The target was the antirestriction protein ArdA from Bacillota.

Target sequence: MRIYIANIGKYNEGELVGAWFTPPVDYDEMTERIGLNDRYEEYAIHDYELPFEIDEYTPIEEVNRLCAIVEDLPEDIQDELSELLCCFSSIEDIRVIKRNPINKVKNG

Starting nanobody, numbered sequentially along its chain: QLQLVESGGGLVQAGGSLRLSCTASGSIGEAGWFRQGPGKEREFVAYIGRSGRNTYYADSVKGRFTISRDNAKNTLYLQMNSLKSEDTAVYYCAAQPEGEDVSAVWGKGTRVTVSS

Modelled complex:
């Protein structure tokens, strides 16, 4: 699992600056690697390799949380995540279903 | 090490279309198109992720320009439709080599002139 974080301020100055991170993403490491500071505050997720979809403005903390949930899943469940997410509303719902199979998806 | 060569620039009338290409000497990671108009600083135009699934555009070109890539050919494309005089610029492709972060390699640029 990886996400590509771009320095949007650098894009606005005509430079392509960004890097790949493995969640959990450390904020201090991110700021150091892609040059975020008081002058360049703006960043976004411009690419990713995840078993689930995210938006470019998804909070880094949310990505870290979702990746931690995926890592706790059995490996067979991880391999089927895209199919399972078609039937459920979130990764958290898959986690609950794995623990309590009787409570599996009735709504979606 | 990685080298990028743009092509497809030229003279076009306003409202017209042009397709730019950027051919790389090797595999391309994260990439984009930038442009520099007369007397202006270089500005972002479009971005495309390594897989080609994620794209982002400057507001000034949204709905008119489309970035794409063909990884088998190590090539980036910029389809420019509904061209305006303010699109006149030298267009540059930029890419991070596959497996490298932060540093981008730049092409020499291709000139696009939009006449009224």
């Amino acid at each position: 699992m990886r996400i590509y974080i771009a320095n949007i301020g650098k894009y606005n100055e005509g430079e392509l600056v960004g890097a790949w991170f493995t969640p959990p993403v450390d904020y201090d490491e991110m700021t150091e690697r892609i040059g975020l500071n008081d002058r360049y505050e703006e960043y976004a997720i411009h690419d990713y390799e995840l078993p689930f979809e995210i938006d470019e403005y998804t909070p880094i903390e949310e990505v870290n949380r979702l990746c931690a949930i995926v890592e706790d899943l059995p490996e067979d469940i991880q391999d089927e995540l895209s199919e399972l997410l078609c039937c459920f509303s979130s990764i958290e719902d898959i986690r609950v279903i794995k623990r309590n199979p009787i409570n599996k998806v009735k709504n979606g | 090490q990685l080298q990028l060569v743009e092509s497809g620039g030229g003279l076009v009338q306003a409202g017209g279309s042009l397709r730019l290409s950027c051919t790389a000497s090797g595999s391309i990671g994260e990439a984009g198109w930038f442009r520099q108009g007369p007397g202006k600083e270089r500005e972002f135009v479009a971005y495309i992720g390594r897989s080609g699934r994620n794209t982002y555009y400057a507001d000034s070109v949204k709905g008119r320009f489309t970035i794409s890539r063909d990884n088998a050919k190590n090539t980036l494309y910029l389809q420019m439709n509904s061209l305006k005089s303010e699109d006149t610029a030298v267009y540059y492709c930029a890419a991070q080599p596959e497996g490298e972060d932060v540093s981008a390699v730049w092409g020499k640029g291709t000139r696009v002139t939009v006449s009224s």

All structures and outcomes here are computed predictions, untested by experiment.

## Round 1: E30Q/S51K/Q96Y

One mutation fell in each of the binder's three binding loops (CDRs). E30 had rested against target Y4, W20 and D47, S51 had grazed D47, and Q96 had hydrogen-bonded to Y4 and the G18 backbone. The variant scored far below the starting design, which remained the incumbent. It could not be placed reliably on the target, leaving the cause unclear.

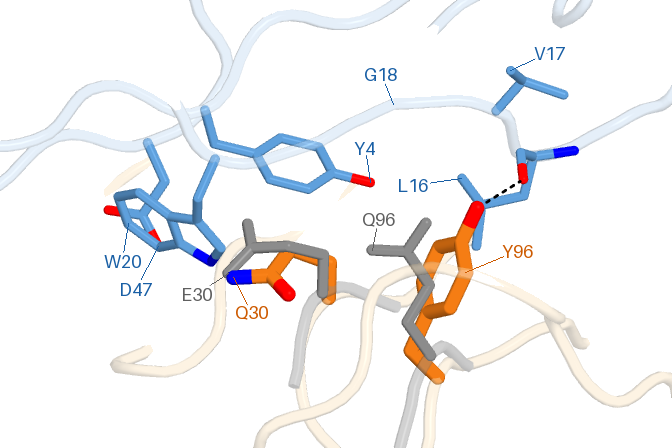
E30Q/Q96Y near target Y4, G18, W20 and D47, with old side chains gray, new ones orange and target residues blue. Dashes in these pictures mark polar contacts in a single prediction; the text counts only contacts that most of the models share.

## Round 2: E30F

Phenylalanine replaced the CDR1 glutamate beside target Y4, W20 and D47. Predicted affinity was far lower, and no dependable pose emerged. The position apparently needed the carboxylate, or lacked room for a ring.

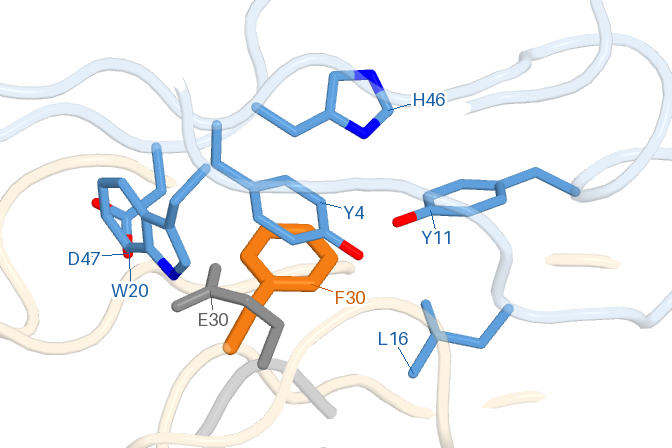
E30F beside target Y4, W20 and D47.

## Round 3: E30Y/A95F/Q96L

Tyrosine replaced the same glutamate, while CDR3 changed at A95, which had brushed target L16, and Q96, the partner of target Y4 and G18. The modelled interface deteriorated sharply. Without a credible complex, the mutations' effects could not be separated.

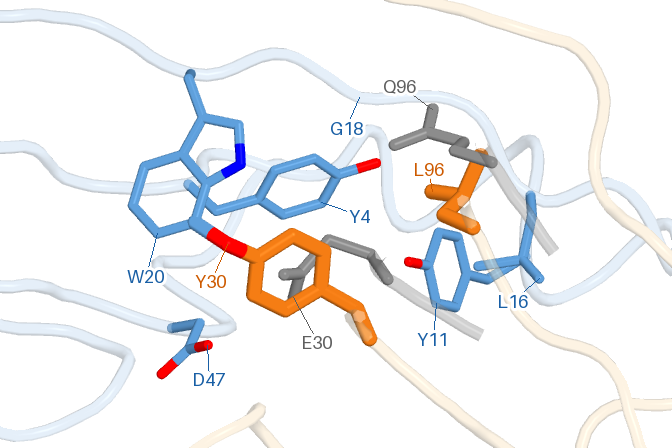
E30Y/Q96L near target Y4, G18 and W20.

## Round 4: Y47S

Binder Y47, just before CDR2, had lain against target Y4, Y11, L16 and H46. The serine variant was predicted to bind better and became the incumbent. S47 made little contact itself, but binder E30 left target W20 and D47 to touch L16 and hydrogen-bond with Y11 and H46. Removing the ring probably let the glutamate exchange a repulsive acidic neighbor for hydrogen-bond donors.

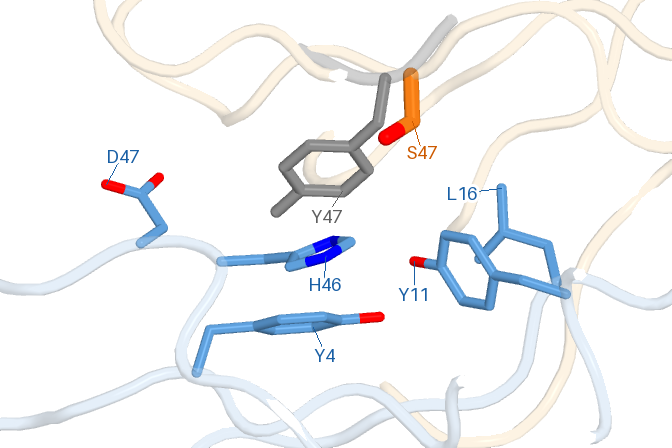
Y47S among target Y4, Y11, L16 and H46.

## Round 5: S47K/G49D/D101E

Binder S47 had lightly touched target Y11 and H46, and G49 had skimmed D47. In CDR3, D101 had contacted target A19 and W20 and formed a salt bridge with R33. The variant scored below the incumbent. K47 pressed against target Y11 and H46, apparently displacing E30, whose bonds to them vanished. Binder D49 also brought negative charge beside target D47, and E101 lost the salt bridge.

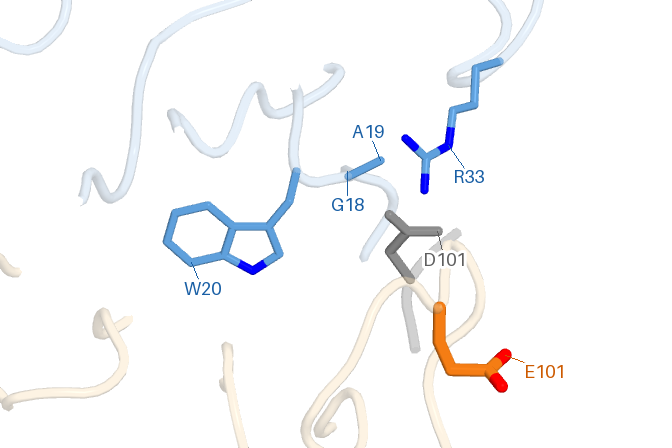
D101E near target A19, W20 and R33.

## Round 6: R50S/S51K/G52I

In CDR2, R50 had made a backbone hydrogen bond to target D47 and paired with E49, close to the positive R2. Binder S51 and G52 had made little or no contact. The modelled interface improved, and all three mutations were kept. Each position now bonded to target D47 through its backbone. K51 touched target W20 and took over the E49 salt bridge, while I52 met Y48. Fuller engagement of this target strand probably explained the gain.

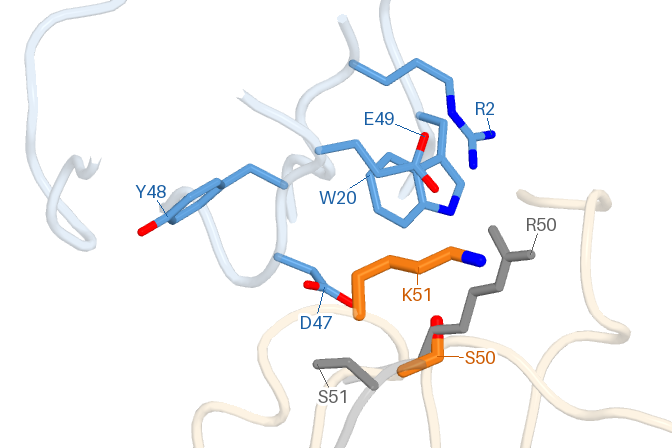
R50S/S51K near target R2, D47 and E49.

## Round 7: K51V/I52R/D101Q

Binder K51 had paired with target E49 near R2, I52 had leaned on D47 and Y48, and D101 had paired with R33. Predicted affinity was higher, making this the incumbent. V51 retained the packing without a charge beside target R2, and R52 gained a salt bridge to target E53. Together these seemingly outweighed the lost bridges to E49 and R33.

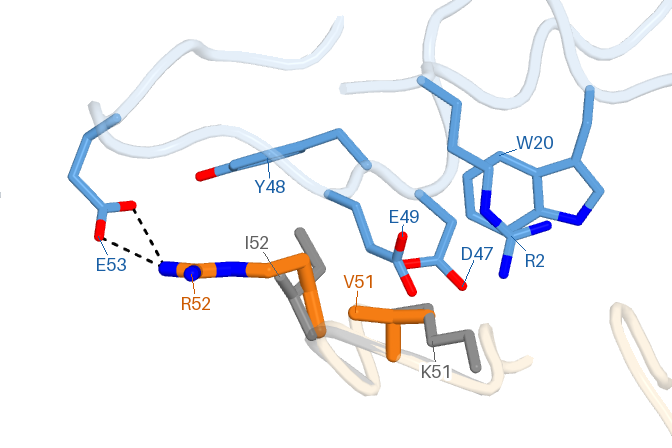
K51V/I52R near target R2, E49 and E53.

## Round 8: E30K/S50L/R52Y

Binder E30 had bonded to target Y11 and H46, S50 to D47, and R52 to D47 and E53. The variant was predicted to bind worse and was dropped. The backbone bonds survived, but K30 lost the bond to target Y11 and Y52 could not form the E53 salt bridge. Either loss may have mattered.

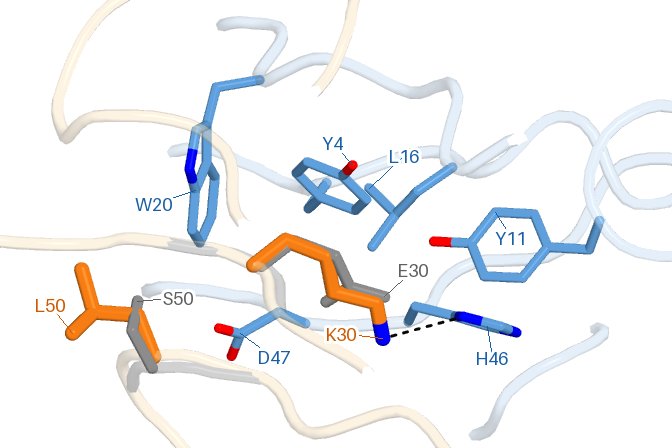
E30K/S50L near target Y11, H46 and D47.

## Round 9: A31I

In CDR1, A31 had only grazed target L16. With isoleucine there, the design scored far below the incumbent. I31 gained no contact, while neighboring E30 lost its hold on target Y11, L16 and H46. The branched side chain probably pushed the glutamate out of position.

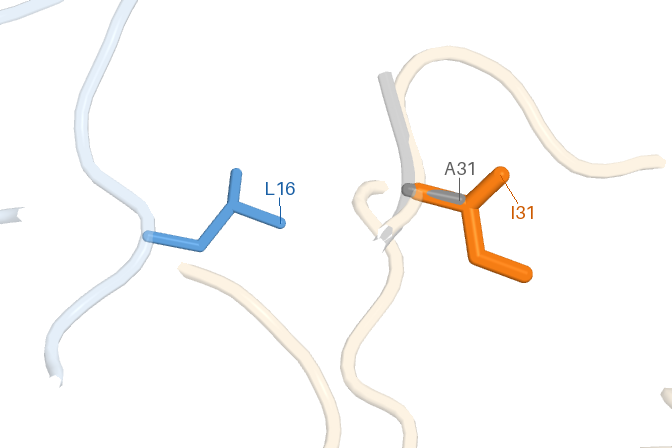
A31I beside target L16.

## Round 10: S47K/R52K/A94T

Binder S47 had sat loosely by target Y11 and H46, R52 had paired with E53, and A94, at the base of CDR3, had brushed L16. Predicted affinity was lower. K52 preserved the salt bridge and T94 settled against target L16, but K47 again occupied Y11 and H46. The accompanying loss of binder E30's hydrogen bonds was the likeliest cause.

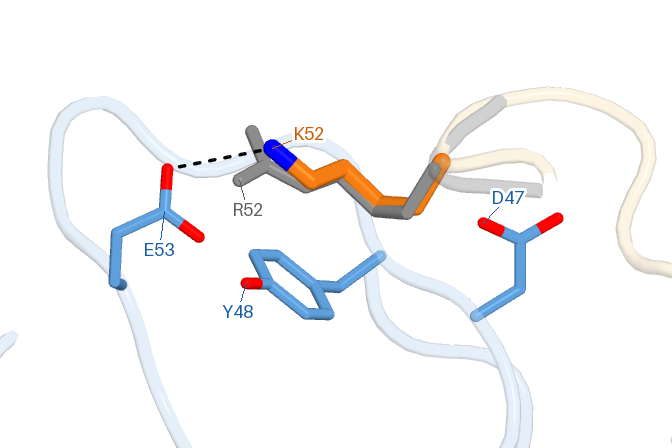
R52K near target D47, Y48 and E53.

## Round 11: E100W

In CDR3, E100 had bonded to target R33 through its backbone. The tryptophan variant scored about level with the incumbent, which stayed. W100 kept that bond and reached target R2, W20 and F21, while binder E98 paired with R2. The contacts did not explain why these additions brought no gain.

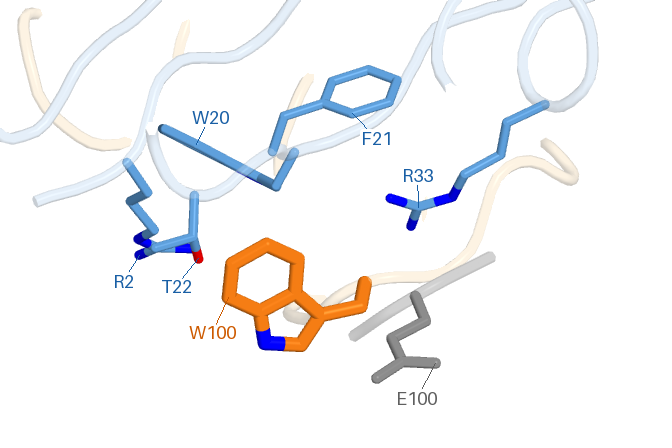
E100W near target R2, W20, F21 and R33.

## Round 12: E30D/V51L/G99K

Binder E30 had bonded to target Y11 and H46, V51 had contacted W20, D47 and E49, and G99 had skimmed W20. The modelled interface deteriorated greatly. D30 kept the charge but lost both hydrogen bonds, presumably because aspartate was too short. L51 also lost packing against target D47, and K99 found no stable partner.

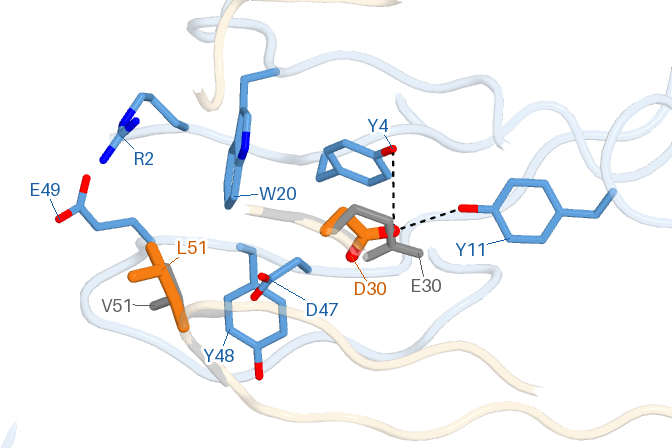
E30D/V51L near target Y4, Y11, W20 and D47.

## Round 13: S47Q/V51I/Y56F

Binder S47 had grazed target Y11 and H46, and V51 had lain against W20, D47 and E49. Following CDR2, Y56 had touched target H46 and E56 and bonded to the I45 backbone. The variant was predicted to bind worse. I51 matched valine's contacts, but F56 lacked the bonding hydroxyl. Q47 took over binder E30's hydrogen bonds to target Y11 and H46, perhaps a poor exchange of a carboxylate for a neutral amide.

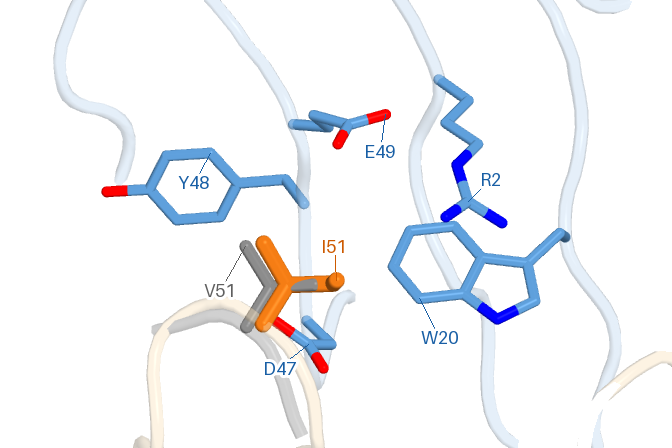
V51I beside target W20, D47 and E49.

## Round 14: E30Q/S50R/R52G

Binder E30 had engaged target Y11 and H46, S50 had bonded to D47, and R52 had held D47, Y48 and E53. Predicted affinity was much lower. Q30 made neither hydrogen bond, G52 disengaged, and V51 lost its backbone bond. R50 paired with target E49 but approached R2. Weakening both CDR1 and CDR2 probably caused the drop.

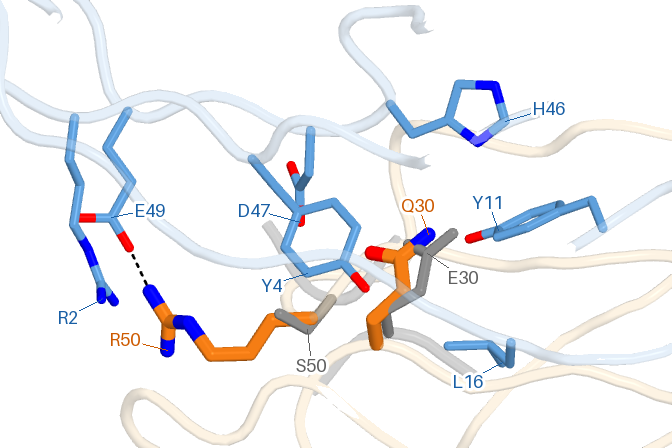
E30Q/S50R near target R2, Y11, H46 and E49.

## Round 15: Q96V

Binder Q96 had touched target L16 and hydrogen-bonded to Y4 and G18. With valine, predicted affinity was essentially unchanged, and the incumbent stood. V96 only brushed target Y4 and L16, suggesting that the glutamine's bonds had offered little net benefit, as can happen when polar groups must first shed water.

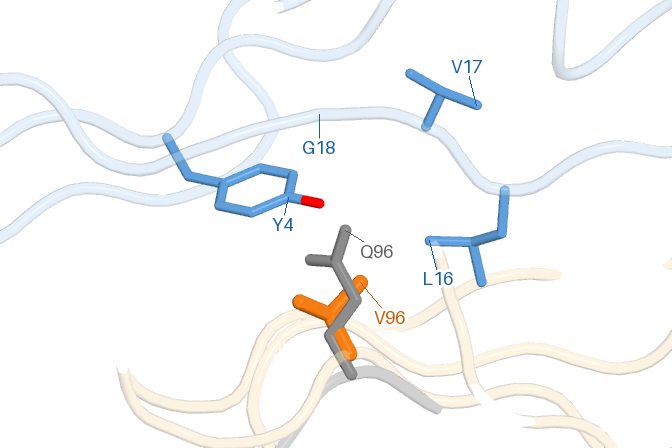
Q96V near target Y4, L16 and G18.

## Round 16: S50K/N54L/S103G

Binder S50 had bonded to target D47 through its backbone, N54 had skimmed H46 and Y48, and S103 had grazed L16. The modelled interface held roughly steady, and the mutations were not kept. K50 preserved the bond, L54 met target Y48, and G103 remained marginal. These side chains seemed to matter little, although opposing effects could have cancelled.

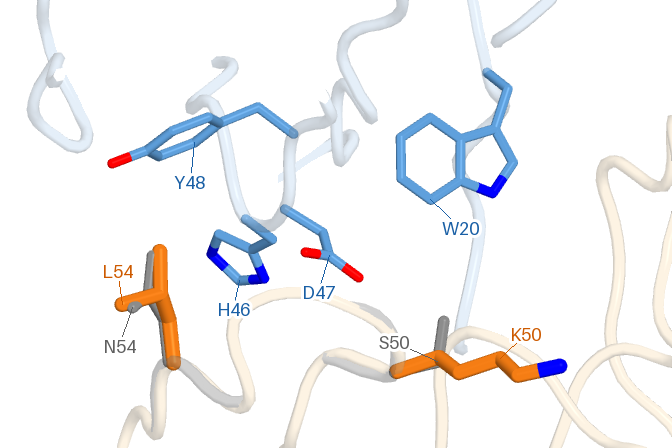
S50K/N54L near target H46, D47 and Y48.

## Round 17: V51H/N54L/A104Y

Binder V51 had contacted target W20, D47 and E49, N54 had sat loosely by H46 and Y48, and A104 in CDR3 had rested on L16. The variant was predicted to bind far worse. H51 bonded to target E49, L54 touched Y48, and Y104 reached E15, yet binder E30 lost Y11, L16 and H46. Crowding by tyrosine around target L16 was one possible cause, though it was not isolated.

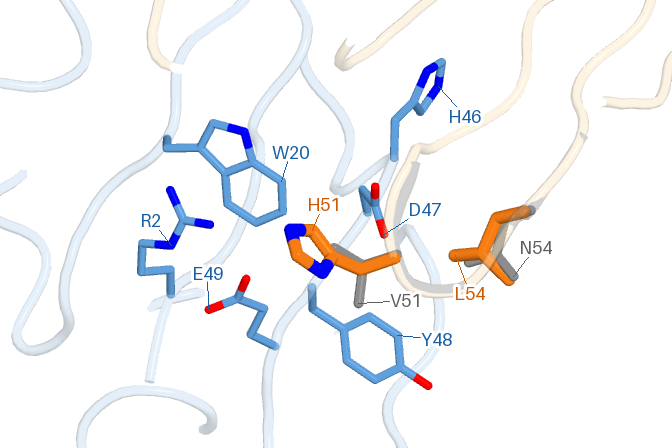
V51H/N54L near target W20, Y48 and E49.

## Round 18: S47Y/S50R/R52G

Three binder residues reverted to their starting identities: S47, loosely beside target Y11 and H46; S50, bonded to D47; and R52, paired with E53. The variant scored far below the incumbent. Y47 reclaimed its site, E30 retreated to target W20 and D47, R50 again lay by R2 and E49, and G52 lost contact. This apparently undid much of the earlier gain.

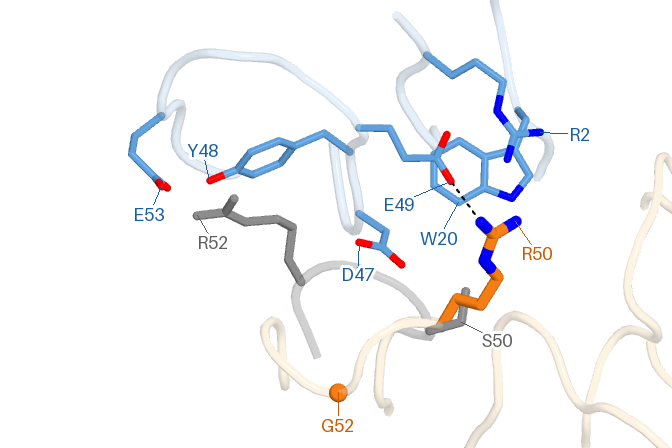
S50R/R52G near target R2, D47, E49 and E53.

## What the predictions favored

The best design came from round 7. It carried Y47S/R50S/S51V/G52R/D101Q and was predicted to bind far better than the start.

Final sequence: QLQLVESGGGLVQAGGSLRLSCTASGSIGEAGWFRQGPGKEREFVASIGSVRRNTYYADSVKGRFTISRDNAKNTLYLQMNSLKSEDTAVYYCAAQPEGEQVSAVWGKGTRVTVSS

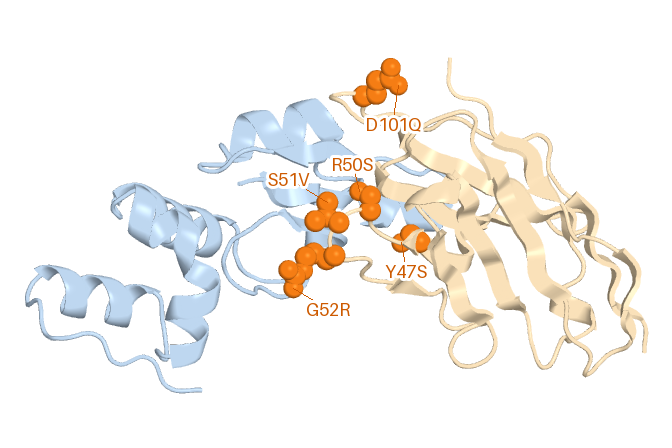
The final complex, with the target pale blue, the binder pale orange and side chains differing from the start as orange spheres.

The predictions favored glutamate at binder position 30, hydrogen-bonded to target Y11 and H46, with small residues at 47 and 31 to give it room. They also favored backbone bonds from binder positions 50 to 52 to target D47, best combined with a compact hydrophobic residue at 51 and a positive one at 52 reaching target E53. Binder F34, R42, F44 and A104 covered the target surface from Y11 to L16, and Y56 met I45 and H46, though none was tested alone.

Binder positions 96 and 100 tolerated substitution without benefit. The changes to avoid, according to the predictions, were replacing E30, returning position 52 to glycine, and adding bulk at 31, 47 or possibly 104. In these models, new contacts never compensated for dislodging the glutamate.